Designing a nanobody against ribonuclease VapC

The target, ribonuclease VapC from Actinomycetes: MIALDASVLIAVLRSADPHHDAALGVFERDDEFVAHTLTLAEVLTGAVRTGQDQELVDLFTRLGIQELGRLENEALRLARLRAETPLKLPDCCVLLAAESQLAALATFDARLAATAAGRGVSVIGG

The starting nanobody: QVQLQESGGGLVQAGGSLRLSCAASGNISSLDLMGWYRQAPGKEREFVAAITKSGKTWYADSVKGRFTISRDNAKNTVYLQMNSLKPEDTAVYYCASLPDFYWGQGTQVTVSS

Here is the predicted structure of the unmutated complex.
């Protein structure tokens, strides 16, 4: 299982992104994908503005991206991550998704990658 | 800007086959993920299939095993082979360049019993 950061989702969604090919490589793995609700909301905002939000949601479902809904004690768990790491809350959501699901974490954000690795999470990208 | 043109639609009897084509032109160097969506009258447009430049594919459950998406990168063309067609496959089929959602104008597929 692979927890997805917004940087990976944005890169796969923008064909001109310098990480586009690497992001496609993540989805070409024979694996399952999960993303936190806030991560998906962040990525979907552009599609809402262009009226293509439902088509993008359908695409995510068909790519095998599962929405990770509310977790038990989520507010406290996020607060602990925010207090114990240099990460802002959006990245804490990604890290929580990876830790709670015992998943690898896919990101192109160096701070998130380093923080996740320091916590024993396998990182894809870097 | 990308322009997409579908072809190959038509009337076919249930159990029959059709092959749809989608030719891409314009700024095609950025094209990687291509797909097919369909829309039946009075329904929302729904996902059918997608393919990457490297050939990785995804399908809607309702078409899996009956439809095959493929592409010819040299011709910048994506295909949808539709076998074992059913009346419920009747729809306008749209080619899409993903993720920017550049759409073709659609091609009608009608499956009669």

The site on the target is mostly helical. One stretch runs from Val12 to Glu28, with Arg14 and Ser15 in a loop, and another from Gln52 to Leu63. Both mix leucines with polar and charged side chains. Numbering is sequential along each chain and follows no antibody scheme.

All structures and binding outcomes here are computed, not measured. Each variant is made from the running best and compared with it. At first that is the starting nanobody, which has no reliably predicted position on the target.

1. What happens to binding with F101Y, in the binder's CDR3? Result: Predicted binding gets weaker. The replacement adds a hydroxyl to the aromatic ring, but neither design is placed reliably, so contacts cannot explain the drop. The starting nanobody remains the running best.

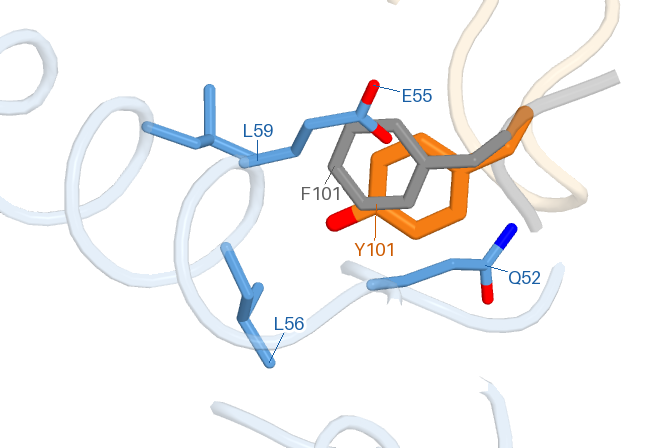
F101Y near target Gln52, Glu55, Leu56 and Leu59, with the old side chain gray, the new one orange and target residues blue. Only one of the repeated predictions is pictured each time, with dashes for its possible hydrogen bonds; only those that persist from model to model count as bonds in the text.

2. Is the variant with S30Y and D32Y in CDR1 and K56M in CDR2 worth synthesizing for tighter binding? Result: No, it is predicted to bind worse. It adds two bulky rings and removes two charges. The binding position stays uncertain, leaving no contacts to interpret, and all three replacements are dropped.

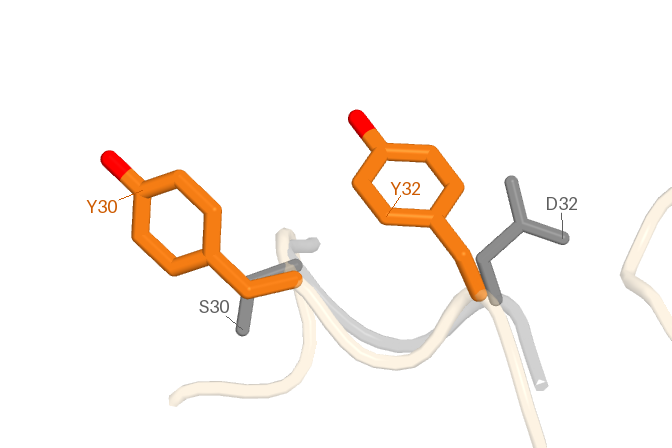
D32Y and S30Y, with the old binder laid onto the new pose and no target residue close enough to draw.

3. Can I order D32I in CDR1 with W58F in CDR2 without worrying about losing binding? Result: No, binding is expected to drop. An acid becomes a branched hydrocarbon and a large aromatic shrinks. With the complex still uncertain, the cause is unclear, and the running best is unchanged.

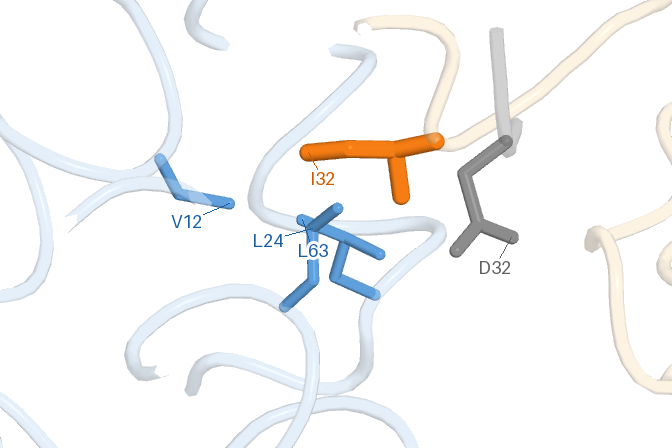
D32I with target Val12, Leu24 and Leu63, the old binder laid onto the new pose.

4. What happens if we go with F101W in CDR3? Result: Predicted binding improves. The nanobody now takes a well-defined position, with its Trp101 resting against target Gln52, Glu55 and Leu56. The broad indole plausibly helps by covering the leucine and the carbon stems of the polar side chains. This variant becomes the running best.

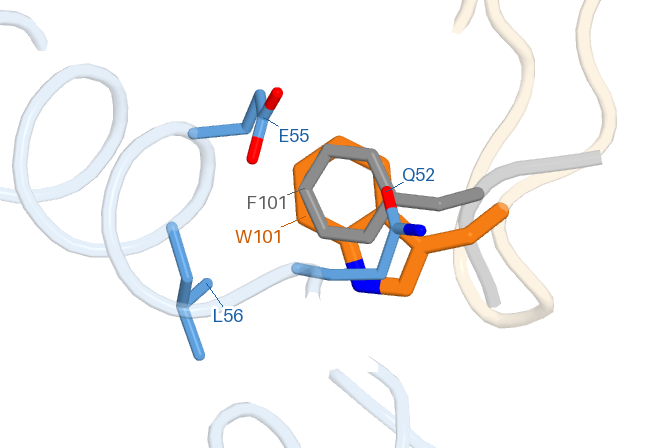
F101W with target Gln52, Glu55 and Leu56.

5. Is S54R in CDR2 with L98I in CDR3 worth making if my goal is tighter binding? Result: Yes, computed binding improves. Binder Ser54 donates a hydrogen bond to target Glu28, whereas Arg54 forms a salt bridge, matching the acid with a positive charge. Binder Leu98 only grazes target Leu13 and Leu59, while Ile98, branched nearer the backbone, settles against Leu59. Either replacement could account for the gain, and both are carried forward.

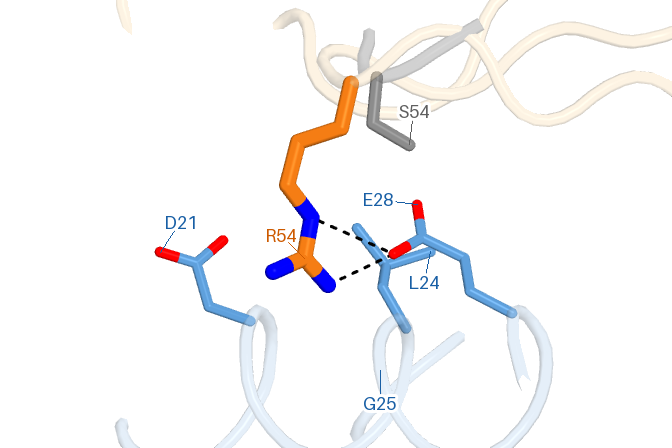
S54R with target Asp21, Leu24, Gly25 and Glu28.

6. Can I order I28S and D32S in CDR1, plus W101F in CDR3, without losing binding? Result: Yes, predicted binding improves greatly. Binder Asp32 hydrogen-bonds to and leans on target His20, but lies near target Asp21, another negative charge. Ser32 keeps a hydrogen bond to His20 and presumably relieves the repulsion. Binder position 28 has no consistent contact before or after, and Phe101 meets the same target residues as Trp101. Elsewhere, binder Ser29 gains contact with target Ser15 and a backbone hydrogen bond to target His20, while binder Thr52 reaches target Leu24. No replacement can be credited alone, and all three enter the running best.

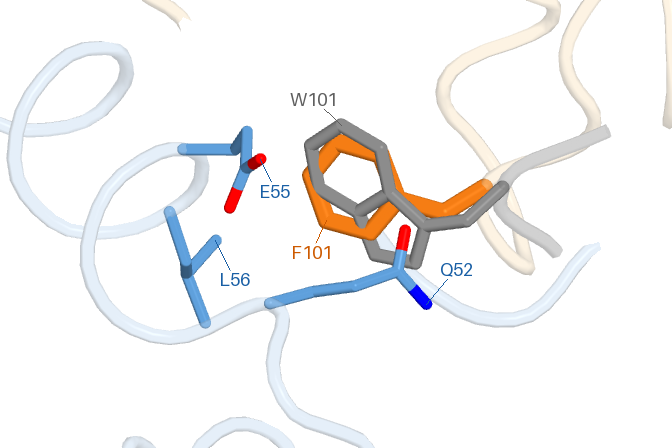
W101F with target Gln52, Glu55 and Leu56.

7. What does K53S, in CDR2, do to binding? Result: Modelled binding gets much weaker. Binder Lys53 forms a salt bridge with target Asp21 and lies against target Leu24; the short serine only brushes target His20 and Leu24. Binder Ser29 also loses its contacts, and framework Arg45 its salt bridge to target Glu55. New contacts from binder Ser32, Arg54 and Pro99 to target Ser15, Leu24 and Leu13, respectively, apparently fail to compensate. This wider rearrangement may explain the loss, and Lys53 stays.

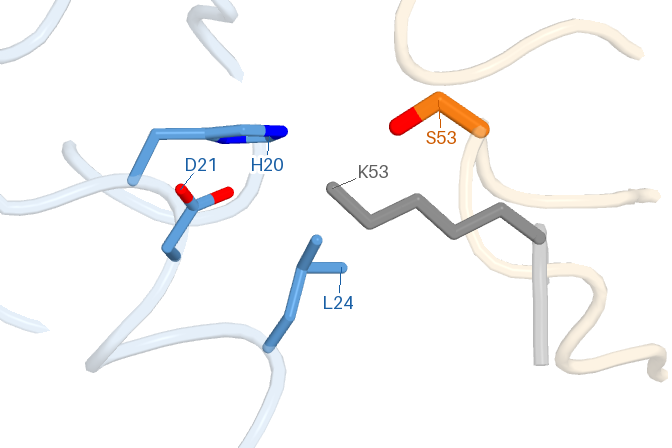
K53S with target His20, Asp21 and Leu24.

8. Is the variant with T52P and R54H in CDR2 and P99I in CDR3 worth synthesizing? Result: No, it is predicted to bind far worse. In the running best, binder Thr52 touches target Leu24 and hydrogen-bonds to target Glu28, which also pairs with binder Arg54. Binder Pro99 sits against target Ser15 and His20. The variant cannot be placed reliably and is dropped. Losing a hydroxyl, a dependable positive charge or CDR3 rigidity could each contribute.

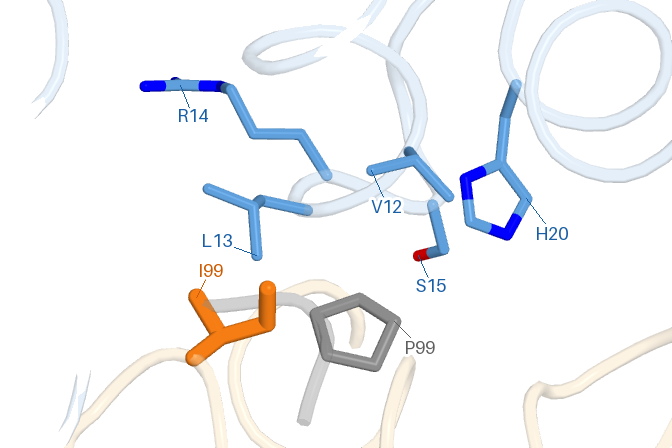
P99I with target Val12, Leu13, Arg14, Ser15 and His20.

9. Can I order D100L, in CDR3, without risking binding? Result: No, predicted binding drops sharply. Binder Asp100 makes a backbone-to-backbone hydrogen bond with target Leu13 and bonds to both the backbone and side chain of target Ser15. With leucine, the binding position becomes uncertain. Its side chain cannot accept hydrogen bonds, which probably leaves this target loop without a polar partner. Asp100 stays.

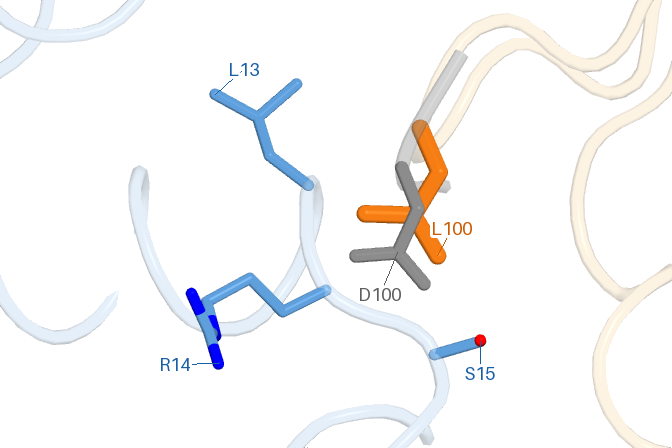
D100L with target Leu13, Arg14 and Ser15.

10. What happens with T52V in CDR2 alongside P99I and D100S in CDR3? Result: Computed binding gets far weaker. Valine resembles binder Thr52 in shape but lacks the hydroxyl for target Glu28. The other replacements remove the proline ring and the carboxylate that meet target Ser15. No dependable complex emerges, so these are possible causes only, and the running best stands.

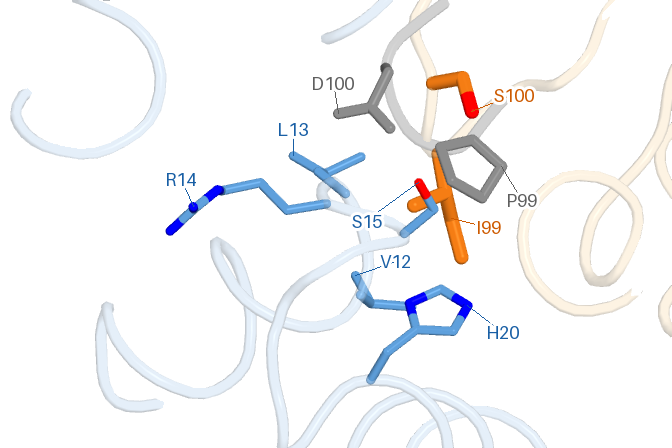
P99I and D100S laid onto the earlier design's pose, with target Val12, Leu13, Arg14, Ser15 and His20.

11. Is S29N in CDR1 with F101Y in CDR3 worth making for tighter binding? Result: No, it is expected to bind much worse. Binder Ser29 fits against target Ser15 and His20, and binder Phe101 against target Gln52, Glu55 and Leu56. Both replacements add bulk, and the variant has no clear placement. Tyrosine also fares poorly in variant 1, suggesting an unwelcome hydroxyl, though asparagine may share the blame. Neither is kept.

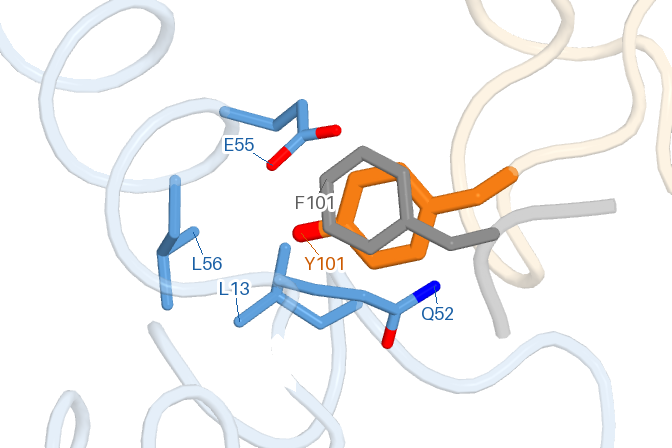
F101Y with target Leu13, Gln52, Glu55 and Leu56.

12. Can I order S30T, in CDR1, without worrying about binding? Result: No, predicted binding falls steeply. Binder Ser30 hydrogen-bonds to target Ser15, whereas Thr30 makes only glancing contact with it. Threonine still has a hydroxyl, so its extra methyl may prevent the geometry that the bond needs. Ser30 stays.

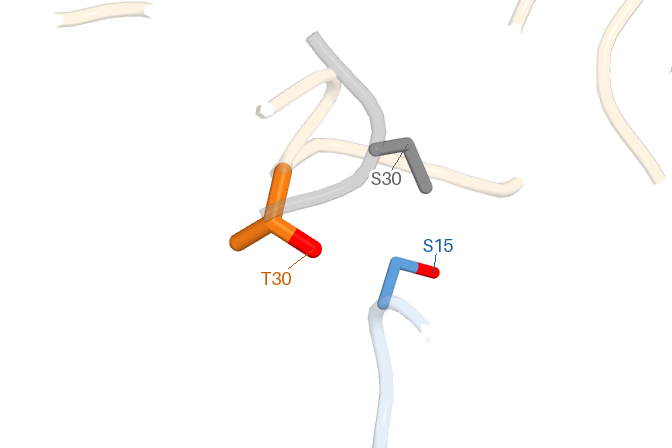
S30T with target Ser15.

13. What happens to binding if we go with S29G in CDR1? Result: Modelled binding gets far weaker. Binder Ser29 touches target Ser15 and bonds through its backbone to target His20, while the glycine variant has no trustworthy placement. Glycine could in principle make that bond, so the loss may reflect a missing side chain or a floppier loop. Ser29 stays.

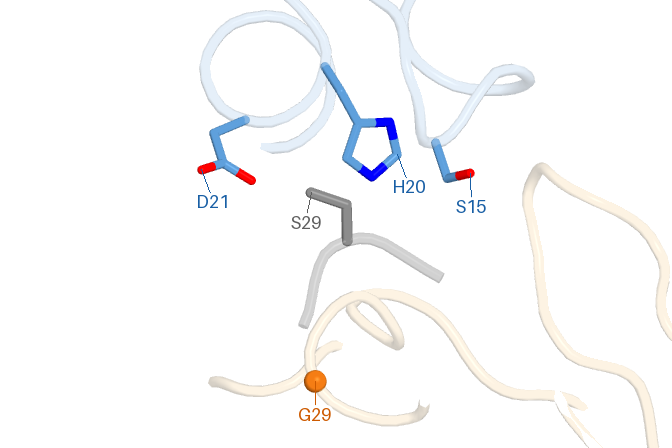
S29G laid onto the earlier design's pose, with target Ser15, His20 and Asp21.

14. Is K53L, in CDR2, worth synthesizing for tighter binding? Result: Probably not; predicted binding looks about the same. Binder Leu53 gives up lysine's contacts with target Asp21 and Leu24 and makes no lasting ones of its own. The salt bridge therefore seems dispensable, and its loss alone cannot explain variant 7. Perhaps a larger side chain supports the loop in a way serine cannot, but the contacts do not settle this. The running best keeps Lys53.

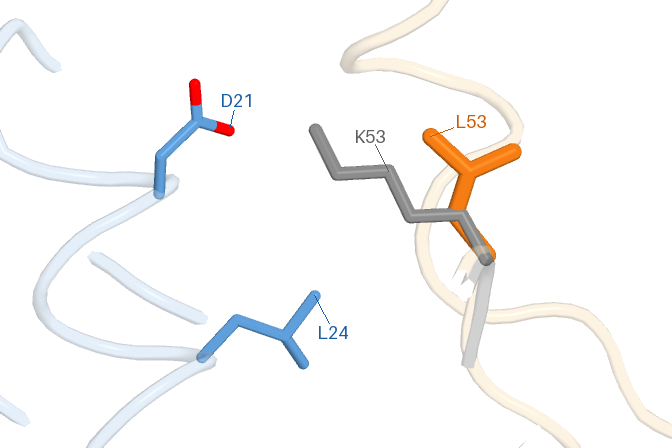
K53L with target Asp21 and Leu24.

15. Can I order S29H and S32L in CDR1, with F101V in CDR3, without losing binding? Result: No, a large drop is predicted. The two binder serines that bond to target His20 give way to bulkier residues, and the ring against target Leu56 gives way to a short branch. Crowding and lost coverage are both plausible, but the new complex is too uncertain to tell. The variant is set aside.

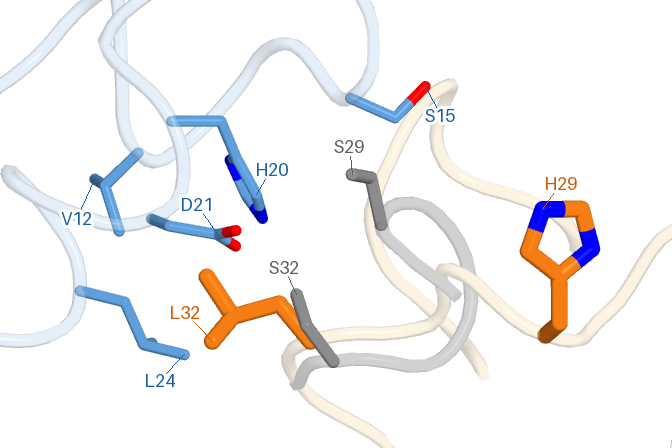
S32L and S29H laid onto the earlier design's pose, with target Val12, Ser15, His20, Asp21 and Leu24.

16. What happens with S29L in CDR1, K56N in CDR2 and F101R in CDR3? Result: Predicted binding gets much weaker. The variant enlarges the serine beside target Ser15, removes the lysine lying against target Glu28, and substitutes a charged side chain for the ring beside target Leu56. Any of these could hurt, and there is no reliable complex to inspect. None is carried forward.

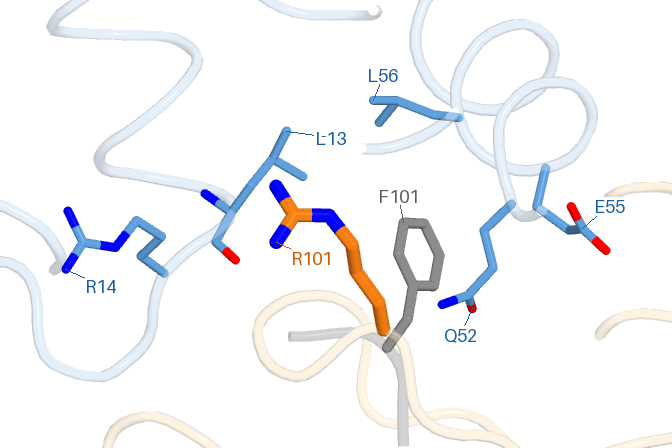
F101R laid onto the earlier design's pose, with target Leu13, Arg14, Gln52, Glu55 and Leu56.

The best design overall is variant 6: QVQLQESGGGLVQAGGSLRLSCAASGNSSSLSLMGWYRQAPGKEREFVAAITKRGKTWYADSVKGRFTISRDNAKNTVYLQMNSLKPEDTAVYYCASIPDFYWGQGTQVTVSS

It differs from the start by I28S, D32S, S54R and L98I, with position 101 back at phenylalanine. Its interface is modelled with confidence, and its predicted binding is far better than the starting nanobody's.

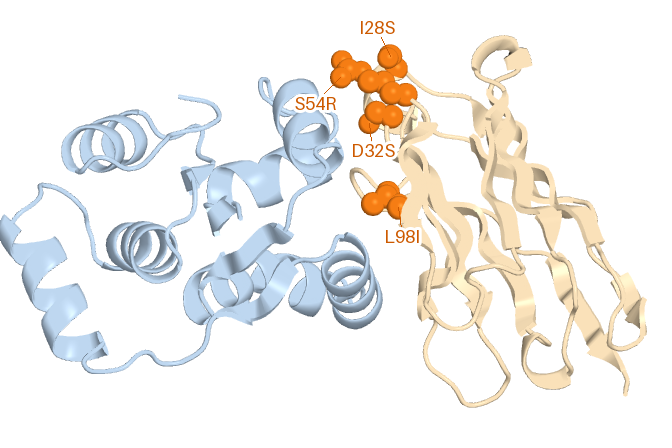
The whole final complex, with the target pale blue, the binder pale orange and side chains that differ from the start as orange spheres.

What does this target want from a binder? Around target Ser15 and His20, the predictions favor small serines at binder positions 29, 30 and 32, together with Pro99 and a hydrogen-bond-accepting Asp100. Single replacements give the clearest support for Ser29, Ser30 and Asp100. At target Glu28, the favored design offers a hydroxyl and positive charges from binder Thr52, Arg54 and Lys56. Binder position 53 accepts lysine or leucine.

Along target Gln52 to Leu63, the predictions favor hydrophobic cover from binder Ile98 and an aromatic residue at 101, phenylalanine in the best design. Binder Trp58 lies against target Arg62 and Leu63. The framework, never varied here, adds contacts through Tyr37, Glu44, Phe47 and Trp103, while its Arg45 and Asp61 form salt bridges with target Glu55 and Arg62, respectively.

In the binder, the predictions argue against glycine at 29, threonine at 30, serine at 53, leucine at 100 and tyrosine at 101. Less certainly, since the evidence comes from combined replacements, they also disfavor bulky residues at 29 and 32 and an acid near target Asp21.